Sequence changes in a nanobody directed at a Cupin 2 conserved barrel domain protein

The target is an archaeal Cupin 2 conserved barrel domain protein.

Target sequence: MEVVRFNEMEEFNTPEGIMKPLFVSEKIAVIYLKIPAGLKVEPHSHPRDGAMIVTKGRVKLNDVELKAYDFAYISANFEVGMECEEKAEAILISVNPGYKSLDELKSILRRFEK

Starting nanobody, numbered sequentially along the chain: QVQLQQSGGGLVQAGGSLRLSCAASGRTSSIYGMGWFRQAPGKEREFVGGISWRSGSTTYADSVRGRFTISRDDAKATVYLQMNSLKPEDTAVYYCATRILDPDYNLFILLGIWGQGTQVTVSS

The two are predicted to dock like this:
Amino acid sequence: MEVVRFNEMEEFNTPEGIMKPLFVSEKIAVIYLKIPAGLKVEPHSHPRDGAMIVTKGRVKLNDVELKAYDFAYISANFEVGMECEEKAEAILISVNPGYKSLDELKSILRRFEK
Amino acid sequence: QVQLQQSGGGLVQAGGSLRLSCAASGRTSSIYGMGWFRQAPGKEREFVGGISWRSGSTTYADSVRGRFTISRDDAKATVYLQMNSLKPEDTAVYYCATRILDPDYNLFILLGIWGQGTQVTVSS
Repeated sequence: MEVVRFNEMEEFNTPEGIMKPLFVSEKIAVIYLKIPAGLKVEPHSHPRDGAMIVTKGRVKLNDVELKAYDFAYISANFEVGMECEEKAEAILISVNPGYKSLDELKSILRRFEK
Repeated sequence: QVQLQQSGGGLVQAGGSLRLSCAASGRTSSIYGMGWFRQAPGKEREFVGGISWRSGSTTYADSVRGRFTISRDDAKATVYLQMNSLKPEDTAVYYCATRILDPDYNLFILLGIWGQGTQVTVSS
């Protein structure tokens, strides 16, 4: 059993919001996302499955609004965009990520952080 | 590989105007969109506005709607932030940013590249 303390985890500024990587293994990655008001992400797809659970506020995926504790499973290669009118928070899950450890994910995010 | 070079900024009186520029160079074909963000001392970086590369549509944070305008010059691969009716609360470091699809990583999110940052100071 591995436990992560949310408030001890490092945050990274990205163009899609503030990201806090929580957990990484070869099977899953878990990332907390704080989404700024007005953000729009154009439709795109990923080669592996993912999921989102909203924890605060509302997020629109394509034409579907998700409220707090709503859950979306997104199959590989499904084209999805995101819109967020008000500040929101979510947990993202990446299935079989291309990185193997929390340190590797942090290294990737630091390359793009300012 | 994409590089962003910011210009503009500086000191202006409340009620004044500034225009920020963000020039993209390198392999710009991978860009899905561009946005503007700002960070005041001791605060989290916040979204200011963005422009879709595909549709050209723009979106703005509530705090700047009606005062700020994003535009783009395709010939120069440059995005602009026109800031009008500036207030002391607009004082911050302003960043432009791209969104890039990187097929080597299975992130649920797009990765992005930041500009170097530009200080905007609005005096009362």

All structures and effects described here are computed predictions, and binding has not been measured.

Round 1 introduces p.Gly33Tyr + p.Asn106Phe + p.Leu107Trp + p.Gly112Leu into the starting nanobody, and predicted affinity decreases sharply. Originally, Asn106 in the binder's CDR3 loop hydrogen-bonds to the backbone of target Arg48 and Val95, while binder Leu107 rests against target Tyr99. The two glycines make little contact. The variant cannot be placed reliably, so crowding by four larger side chains is only a possible explanation.

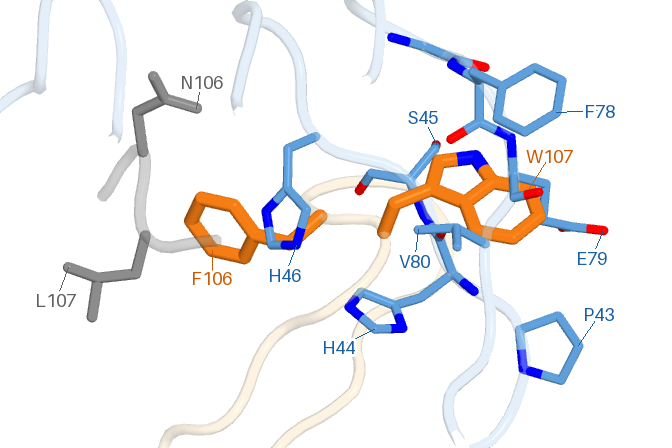
The p.Asn106Phe + p.Leu107Trp changes are overlaid on the earlier pose, with old side chains in gray, new ones in orange and target residues, including His44, His46 and Phe78, in blue. In every panel, a dashed line is a polar contact in that particular model; the text counts only contacts that most of the models share.

In round 2, p.Arg54Lys + p.Tyr105Leu + p.Phe108Trp + p.Leu111Asp is predicted to bind far worse than the starting design, which remains the current lead. There, binder Phe108 lies against target Met52, Ile74 and Leu92, binder Tyr105 meets target Ile108, and binder Leu111 covers target Ile108 and Phe112. An aspartate would plausibly suit that last, nonpolar patch poorly, but no dependable complex emerges and the four changes cannot be separated.

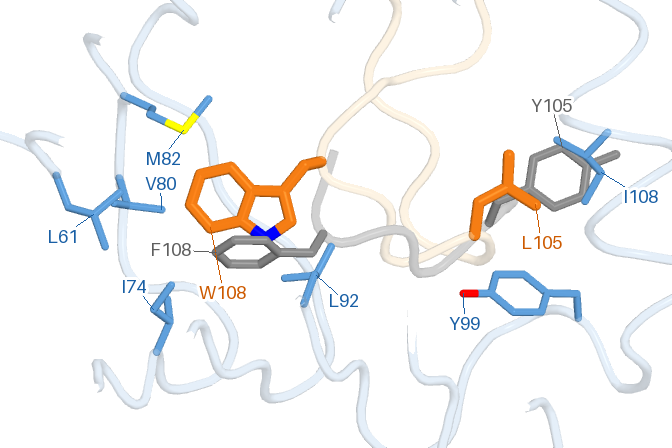
The p.Tyr105Leu + p.Phe108Trp changes are shown with target Ile74, Leu92, Tyr99 and Ile108.

Round 3 tests p.Ala97Gly alone, and the predicted effect is negative. The methyl group of binder Ala97 sits against target Pro15. Glycine removes that group and frees the backbone at the base of CDR3, either of which might explain why the variant has no well-defined placement.

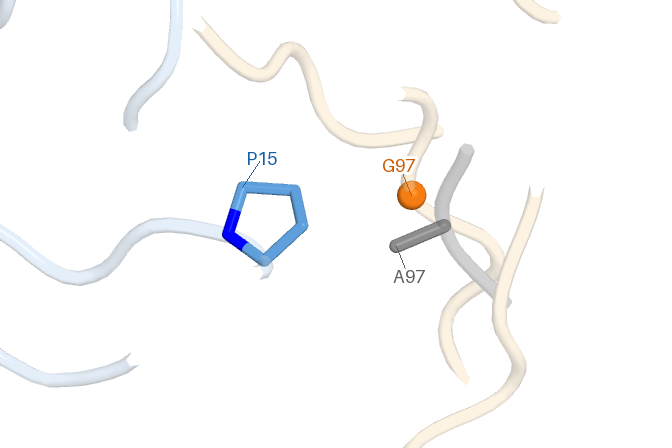
The p.Ala97Gly change is shown beside target Pro15.

With p.Arg54Tyr + p.Ile109Gln in round 4, predicted affinity decreases greatly. In the current lead, binder Arg54 only grazes target Pro43, whereas binder Ile109 lies against target Glu16 and Met19. A polar amide may replace that hydrocarbon contact poorly, although the variant's position is uncertain and the tyrosine could also contribute.

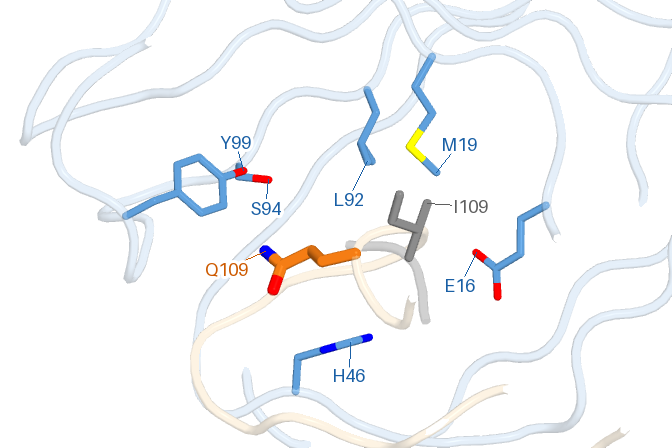
The p.Ile109Gln change appears with target Glu16, Met19, His46 and Leu92.

The round 5 variant, p.Ile109Phe + p.Leu110Phe, is predicted to bind worse. Binder Phe110 keeps the backbone hydrogen bond to target Glu16 and the contact with target His44, and adds packing against Glu16 and Val41. Binder Phe109, however, loses the isoleucine's close fit against target Glu16 and Met19 and only brushes the surface. That loss may outweigh the neighboring gain.

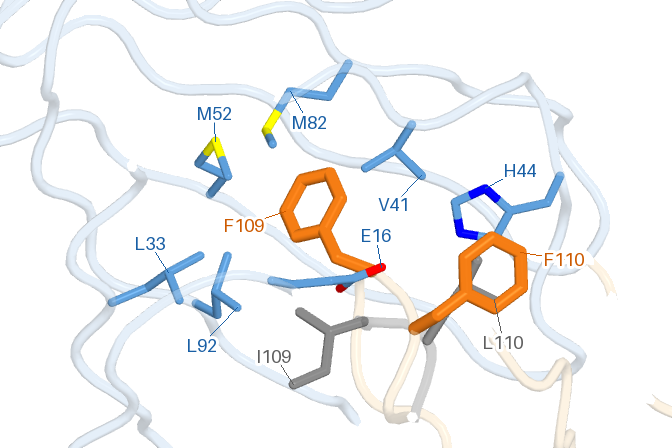
The p.Ile109Phe + p.Leu110Phe changes are drawn with target Glu16, Val41, His44 and Leu92.

Round 6 isolates p.Gly33Tyr, which is predicted to be severely damaging. Binder Gly33, in CDR1, has no persistent target contact to lose, and the variant yields no trustworthy complex. The contacts therefore offer no explanation, though a long phenolic side chain may fit this site badly.

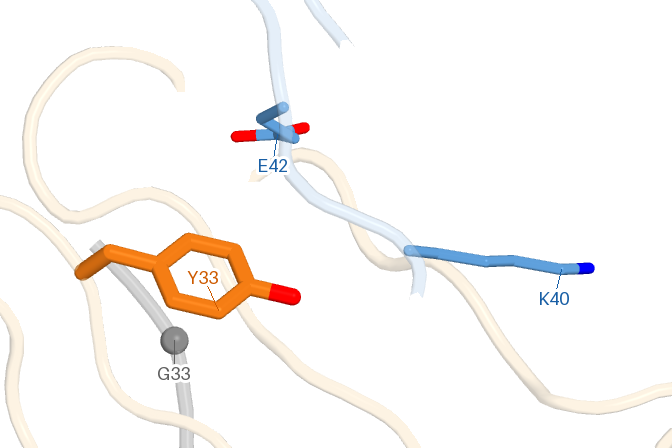
The p.Gly33Tyr change is shown with target Lys40 and Glu42.

For p.Asn106Met + p.Phe108Tyr in round 7, the predicted effect is strongly negative. Methionine cannot reproduce the side-chain hydrogen bonds from binder Asn106 to the target backbone, and tyrosine adds a hydroxyl to a ring lying among target Met52, Ile74 and Leu92. Either could be costly, but the modelled arrangement is too uncertain to say which.

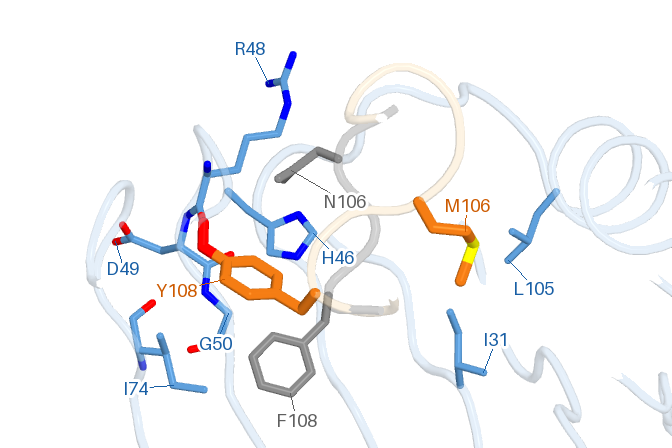
The p.Asn106Met + p.Phe108Tyr changes appear with target His46, Arg48, Gly50 and Ile74.

Round 8 combines p.Arg99Tyr + p.Tyr105Val + p.Asn106Phe + p.Leu110Val and is predicted to bind much worse. The changes remove the charge that pairs binder Arg99 with target Glu42, along with the hydrogen-bonding amide of binder Asn106. They also shorten the side chains that reach target Ile108 and His44. These losses may accumulate, although there is no reliable structure in which to check this.

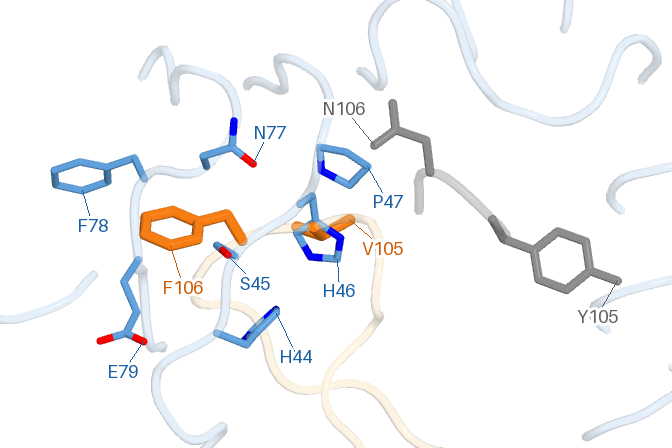
The p.Tyr105Val + p.Asn106Phe changes are overlaid on the earlier pose, with target His44, His46, Pro47 and Phe78.

In round 9, p.Tyr32Phe is predicted to be tolerated, with essentially no change in affinity. The binder ring still lies against target His44 and now also meets target Glu42, suggesting that the hydroxyl contributes little. The change is not carried forward.

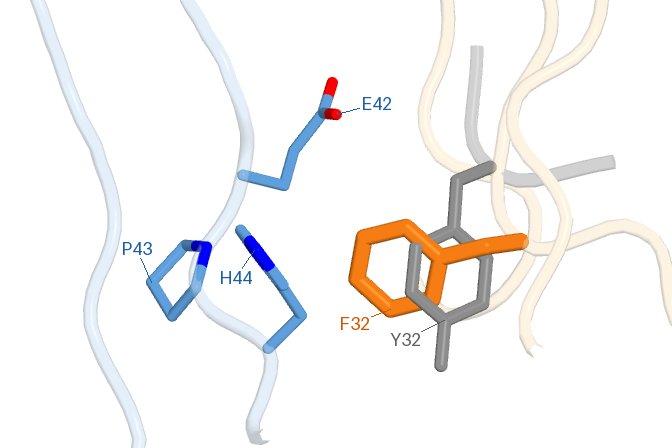
The p.Tyr32Phe change is shown with target Glu42, Pro43 and His44.

Round 10 makes p.Ser52Gly, and predicted affinity stays about the same. The hydrogen bond from binder Ser52, in CDR2, to target Glu42 disappears, as does one from binder Arg45 to the backbone of target Lys114. Binder Ser55 now bonds to target Glu42, which may compensate. The starting design is still the current lead.

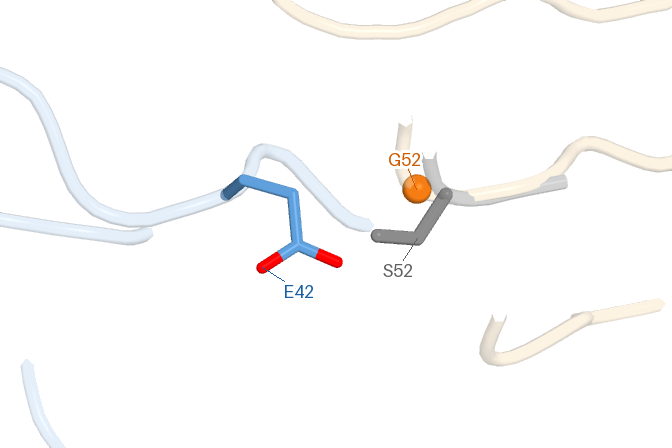
The p.Ser52Gly change is shown beside target Glu42.

With p.Leu110Met in round 11, predicted affinity increases, and the variant becomes the current lead. Like the leucine, binder Met110 contacts target His44 and hydrogen-bonds through its backbone to target Glu16. Nearby, binder Asn106 gains contact with target Pro47 but loses its backbone hydrogen bond to target Ser94. These contacts do not clearly explain the gain; a flexible, unbranched side chain may simply settle more easily.

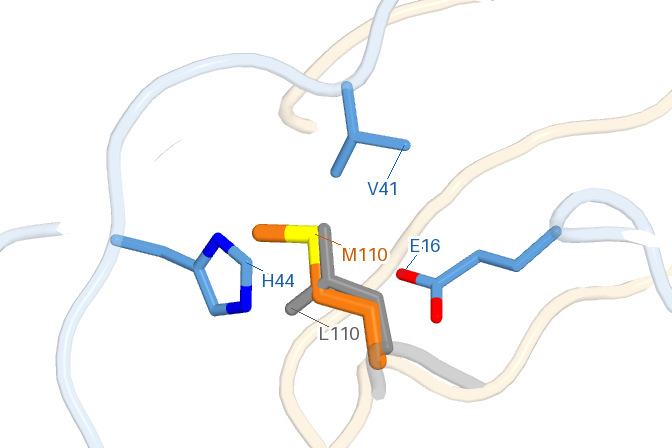
The p.Leu110Met change appears with target Glu16, Val41 and His44.

Round 12 adds p.Asp104Lys + p.Tyr105Gly, and the design is predicted to bind far better. Binder Asp104 has no stable partner, whereas Lys104 lies along target Gly98 and Tyr99 and hydrogen-bonds through its backbone to target Arg48. Binder Gly105 gives up the tyrosine's contacts with target Ile108 and Arg111. Elsewhere, binder Ile100 reaches target Phe112 and binder Asp102 bonds to target Tyr99, while binder Leu107 loses its backbone bond to target His46. This pattern suggests that CDR3 reseats itself, perhaps helped by the flexibility of glycine. Both changes are kept.

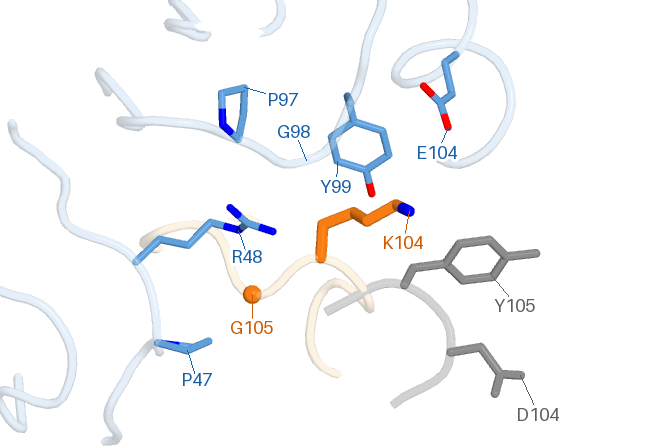
The p.Asp104Lys + p.Tyr105Gly changes are shown with the old binder overlaid on the new pose, near target Arg48, Gly98, Tyr99 and Glu104.

In round 13, p.Gly33His + p.Ser52Thr is predicted to be advantageous, and both changes enter the current lead. Where glycine has no lasting contact, binder His33 meets target Pro15 and Val41 and hydrogen-bonds to target Glu16. Binder Thr52 lacks the serine's hydrogen bond but lies against target Lys40 and Glu42, and the backbones of binder Trp53 and Arg54 now bond to that glutamate. The compact, polar imidazole may fit better than the tyrosine of round 6, although the surrounding sequence differs and the histidine is not tested alone.

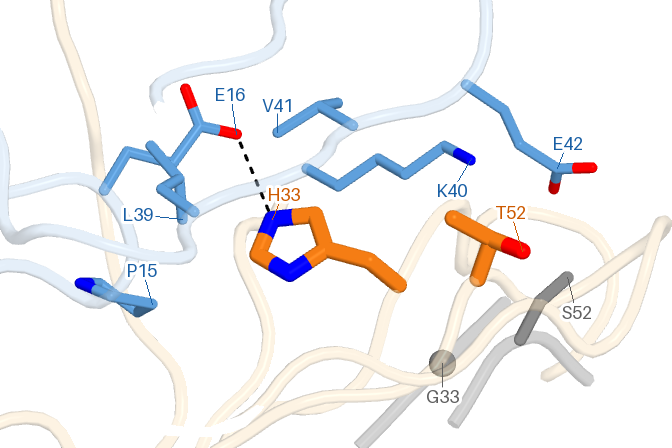
The p.Gly33His + p.Ser52Thr changes are drawn with target Pro15, Glu16, Lys40, Val41 and Glu42.

Round 14 brings p.Ser57Glu + p.Leu107Pro + p.Phe108Trp + p.Ile109Val, and the predicted effect is positive. Binder Glu57 replaces a hydrogen bond to target Lys40 with a salt bridge. Binder Trp108 keeps the phenylalanine's contacts with target Gly50, Ala51, Met52, Ile74 and Leu92, extends to Ile93 and Ser94, and hydrogen-bonds to the backbone of Ala51 and Ile93. Binder Pro107 stays on target His46 but exchanges Ile74 and Val80 for Arg48. Binder Val109 touches target Tyr99 and Leu105, as the isoleucine does by this stage, and binder Lys104 gains a salt bridge to target Glu104.

All four changes are carried forward. A large ring with a hydrogen-bond donor plausibly suits a nonpolar pocket edged by backbone groups. However, the same tryptophan is part of the unfavorable round 2 variant, so any benefit may depend on its neighbors.

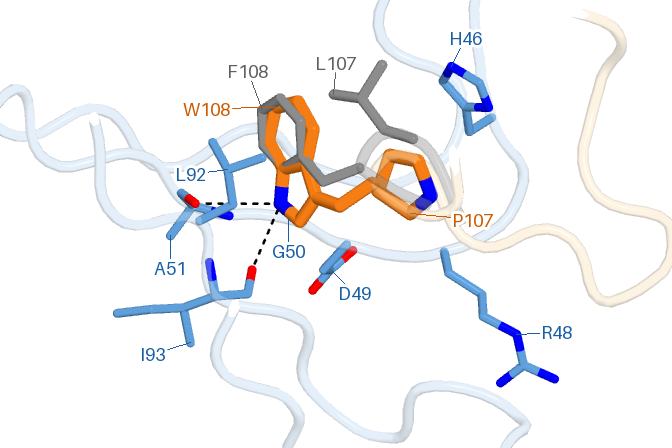
The p.Leu107Pro + p.Phe108Trp changes appear with target His46, Arg48, Ala51, Leu92 and Ile93.

After p.Thr98Ile + p.Gly105Glu in round 15, predicted affinity decreases steeply, and the current lead stands. Binder position 98 only skims target Pro15 with either side chain. Binder Glu105 gains a backbone hydrogen bond to target Arg48, but binder His33 loses its hydrogen bond to target Glu16 and its packing against Pro15 and Val41. The cost may thus be indirect, with changes in CDR3 unsettling CDR1.

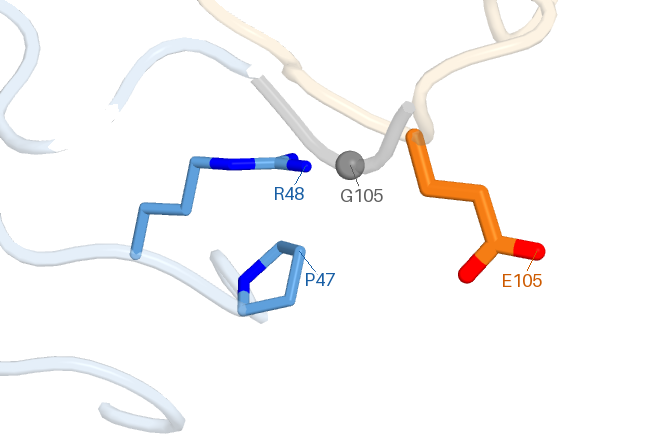
The p.Gly105Glu change is shown with target Pro47 and Arg48.

Round 16 tests p.His33Trp + p.Thr52His + p.Asp102Val + p.Met110Arg, which is predicted to be highly damaging and is not retained. The nanobody shifts on the target. Binder Trp33 abandons the histidine's partners for target Glu42, binder His52 loses contact with target Lys40, and binder Val102 cannot keep the hydrogen bond to target Tyr99. In the current lead, binder Met110 lies among target Thr14, Glu16, Met19 and Leu33; the arginine instead forms salt bridges with target Glu16 and Glu42. The new charge pairs apparently fail to offset the lost packing and hydrogen bonds, including those from the CDR2 backbone to target Glu42.

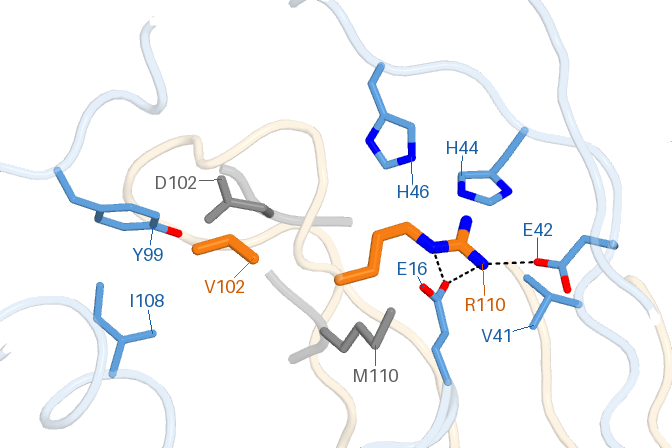
The p.Asp102Val + p.Met110Arg changes are drawn with target Glu16, Glu42, His44 and Tyr99.

The best design overall is that of round 14, which is predicted to bind far better than the start and has a confidently modelled interface. It carries p.Gly33His + p.Ser52Thr + p.Ser57Glu + p.Asp104Lys + p.Tyr105Gly + p.Leu107Pro + p.Phe108Trp + p.Ile109Val + p.Leu110Met.

Final sequence: QVQLQQSGGGLVQAGGSLRLSCAASGRTSSIYHMGWFRQAPGKEREFVGGITWRSGETTYADSVRGRFTISRDDAKATVYLQMNSLKPEDTAVYYCATRILDPKGNPWVMLGIWGQGTQVTVSS

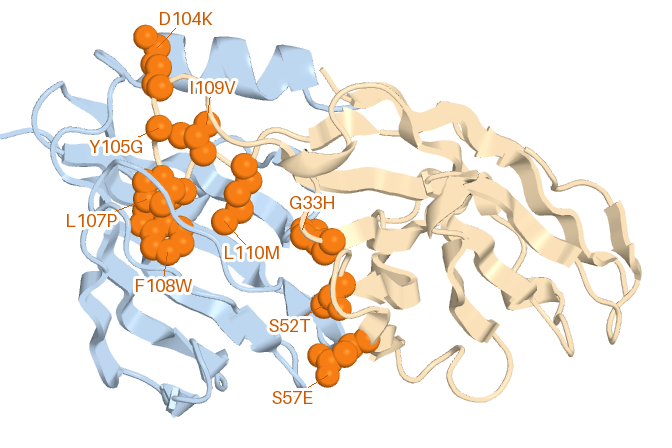
The whole final complex is shown with the target in pale blue, the binder in pale orange and the side chains that differ from the start as orange spheres.

Against this target, the predictions favor a CDR3 that combines nonpolar packing with polar anchors. The packing comes from binder Trp108 in the pocket around target Met52, Ile74 and Leu92, a modest aliphatic residue at binder 109, methionine at binder 110, and binder Ile100, Leu111 and Ile113 against the target helix bearing Phe112. The anchors are binder Asp102, Lys104 and Asn106, which engage target Tyr99, Glu104 and Ser94 respectively, with glycine at binder 105. Outside this loop, the favored design has binder His33 bonded to target Glu16, a small residue at binder 52 beside target Glu42, and an acid at binder 57 facing target Lys40. Framework Phe37 and Trp114 join binder Ala97 around target Pro15. Of the retained changes, only p.Leu110Met is supported in isolation.

The predictions disfavor tyrosine at binder 33 and glycine at binder 97. Less certainly, because the changes come in groups, they also argue against hydrophobic replacements for binder Asn106, glutamate at 105, glutamine or phenylalanine at 109, and charged residues at 110 or 111.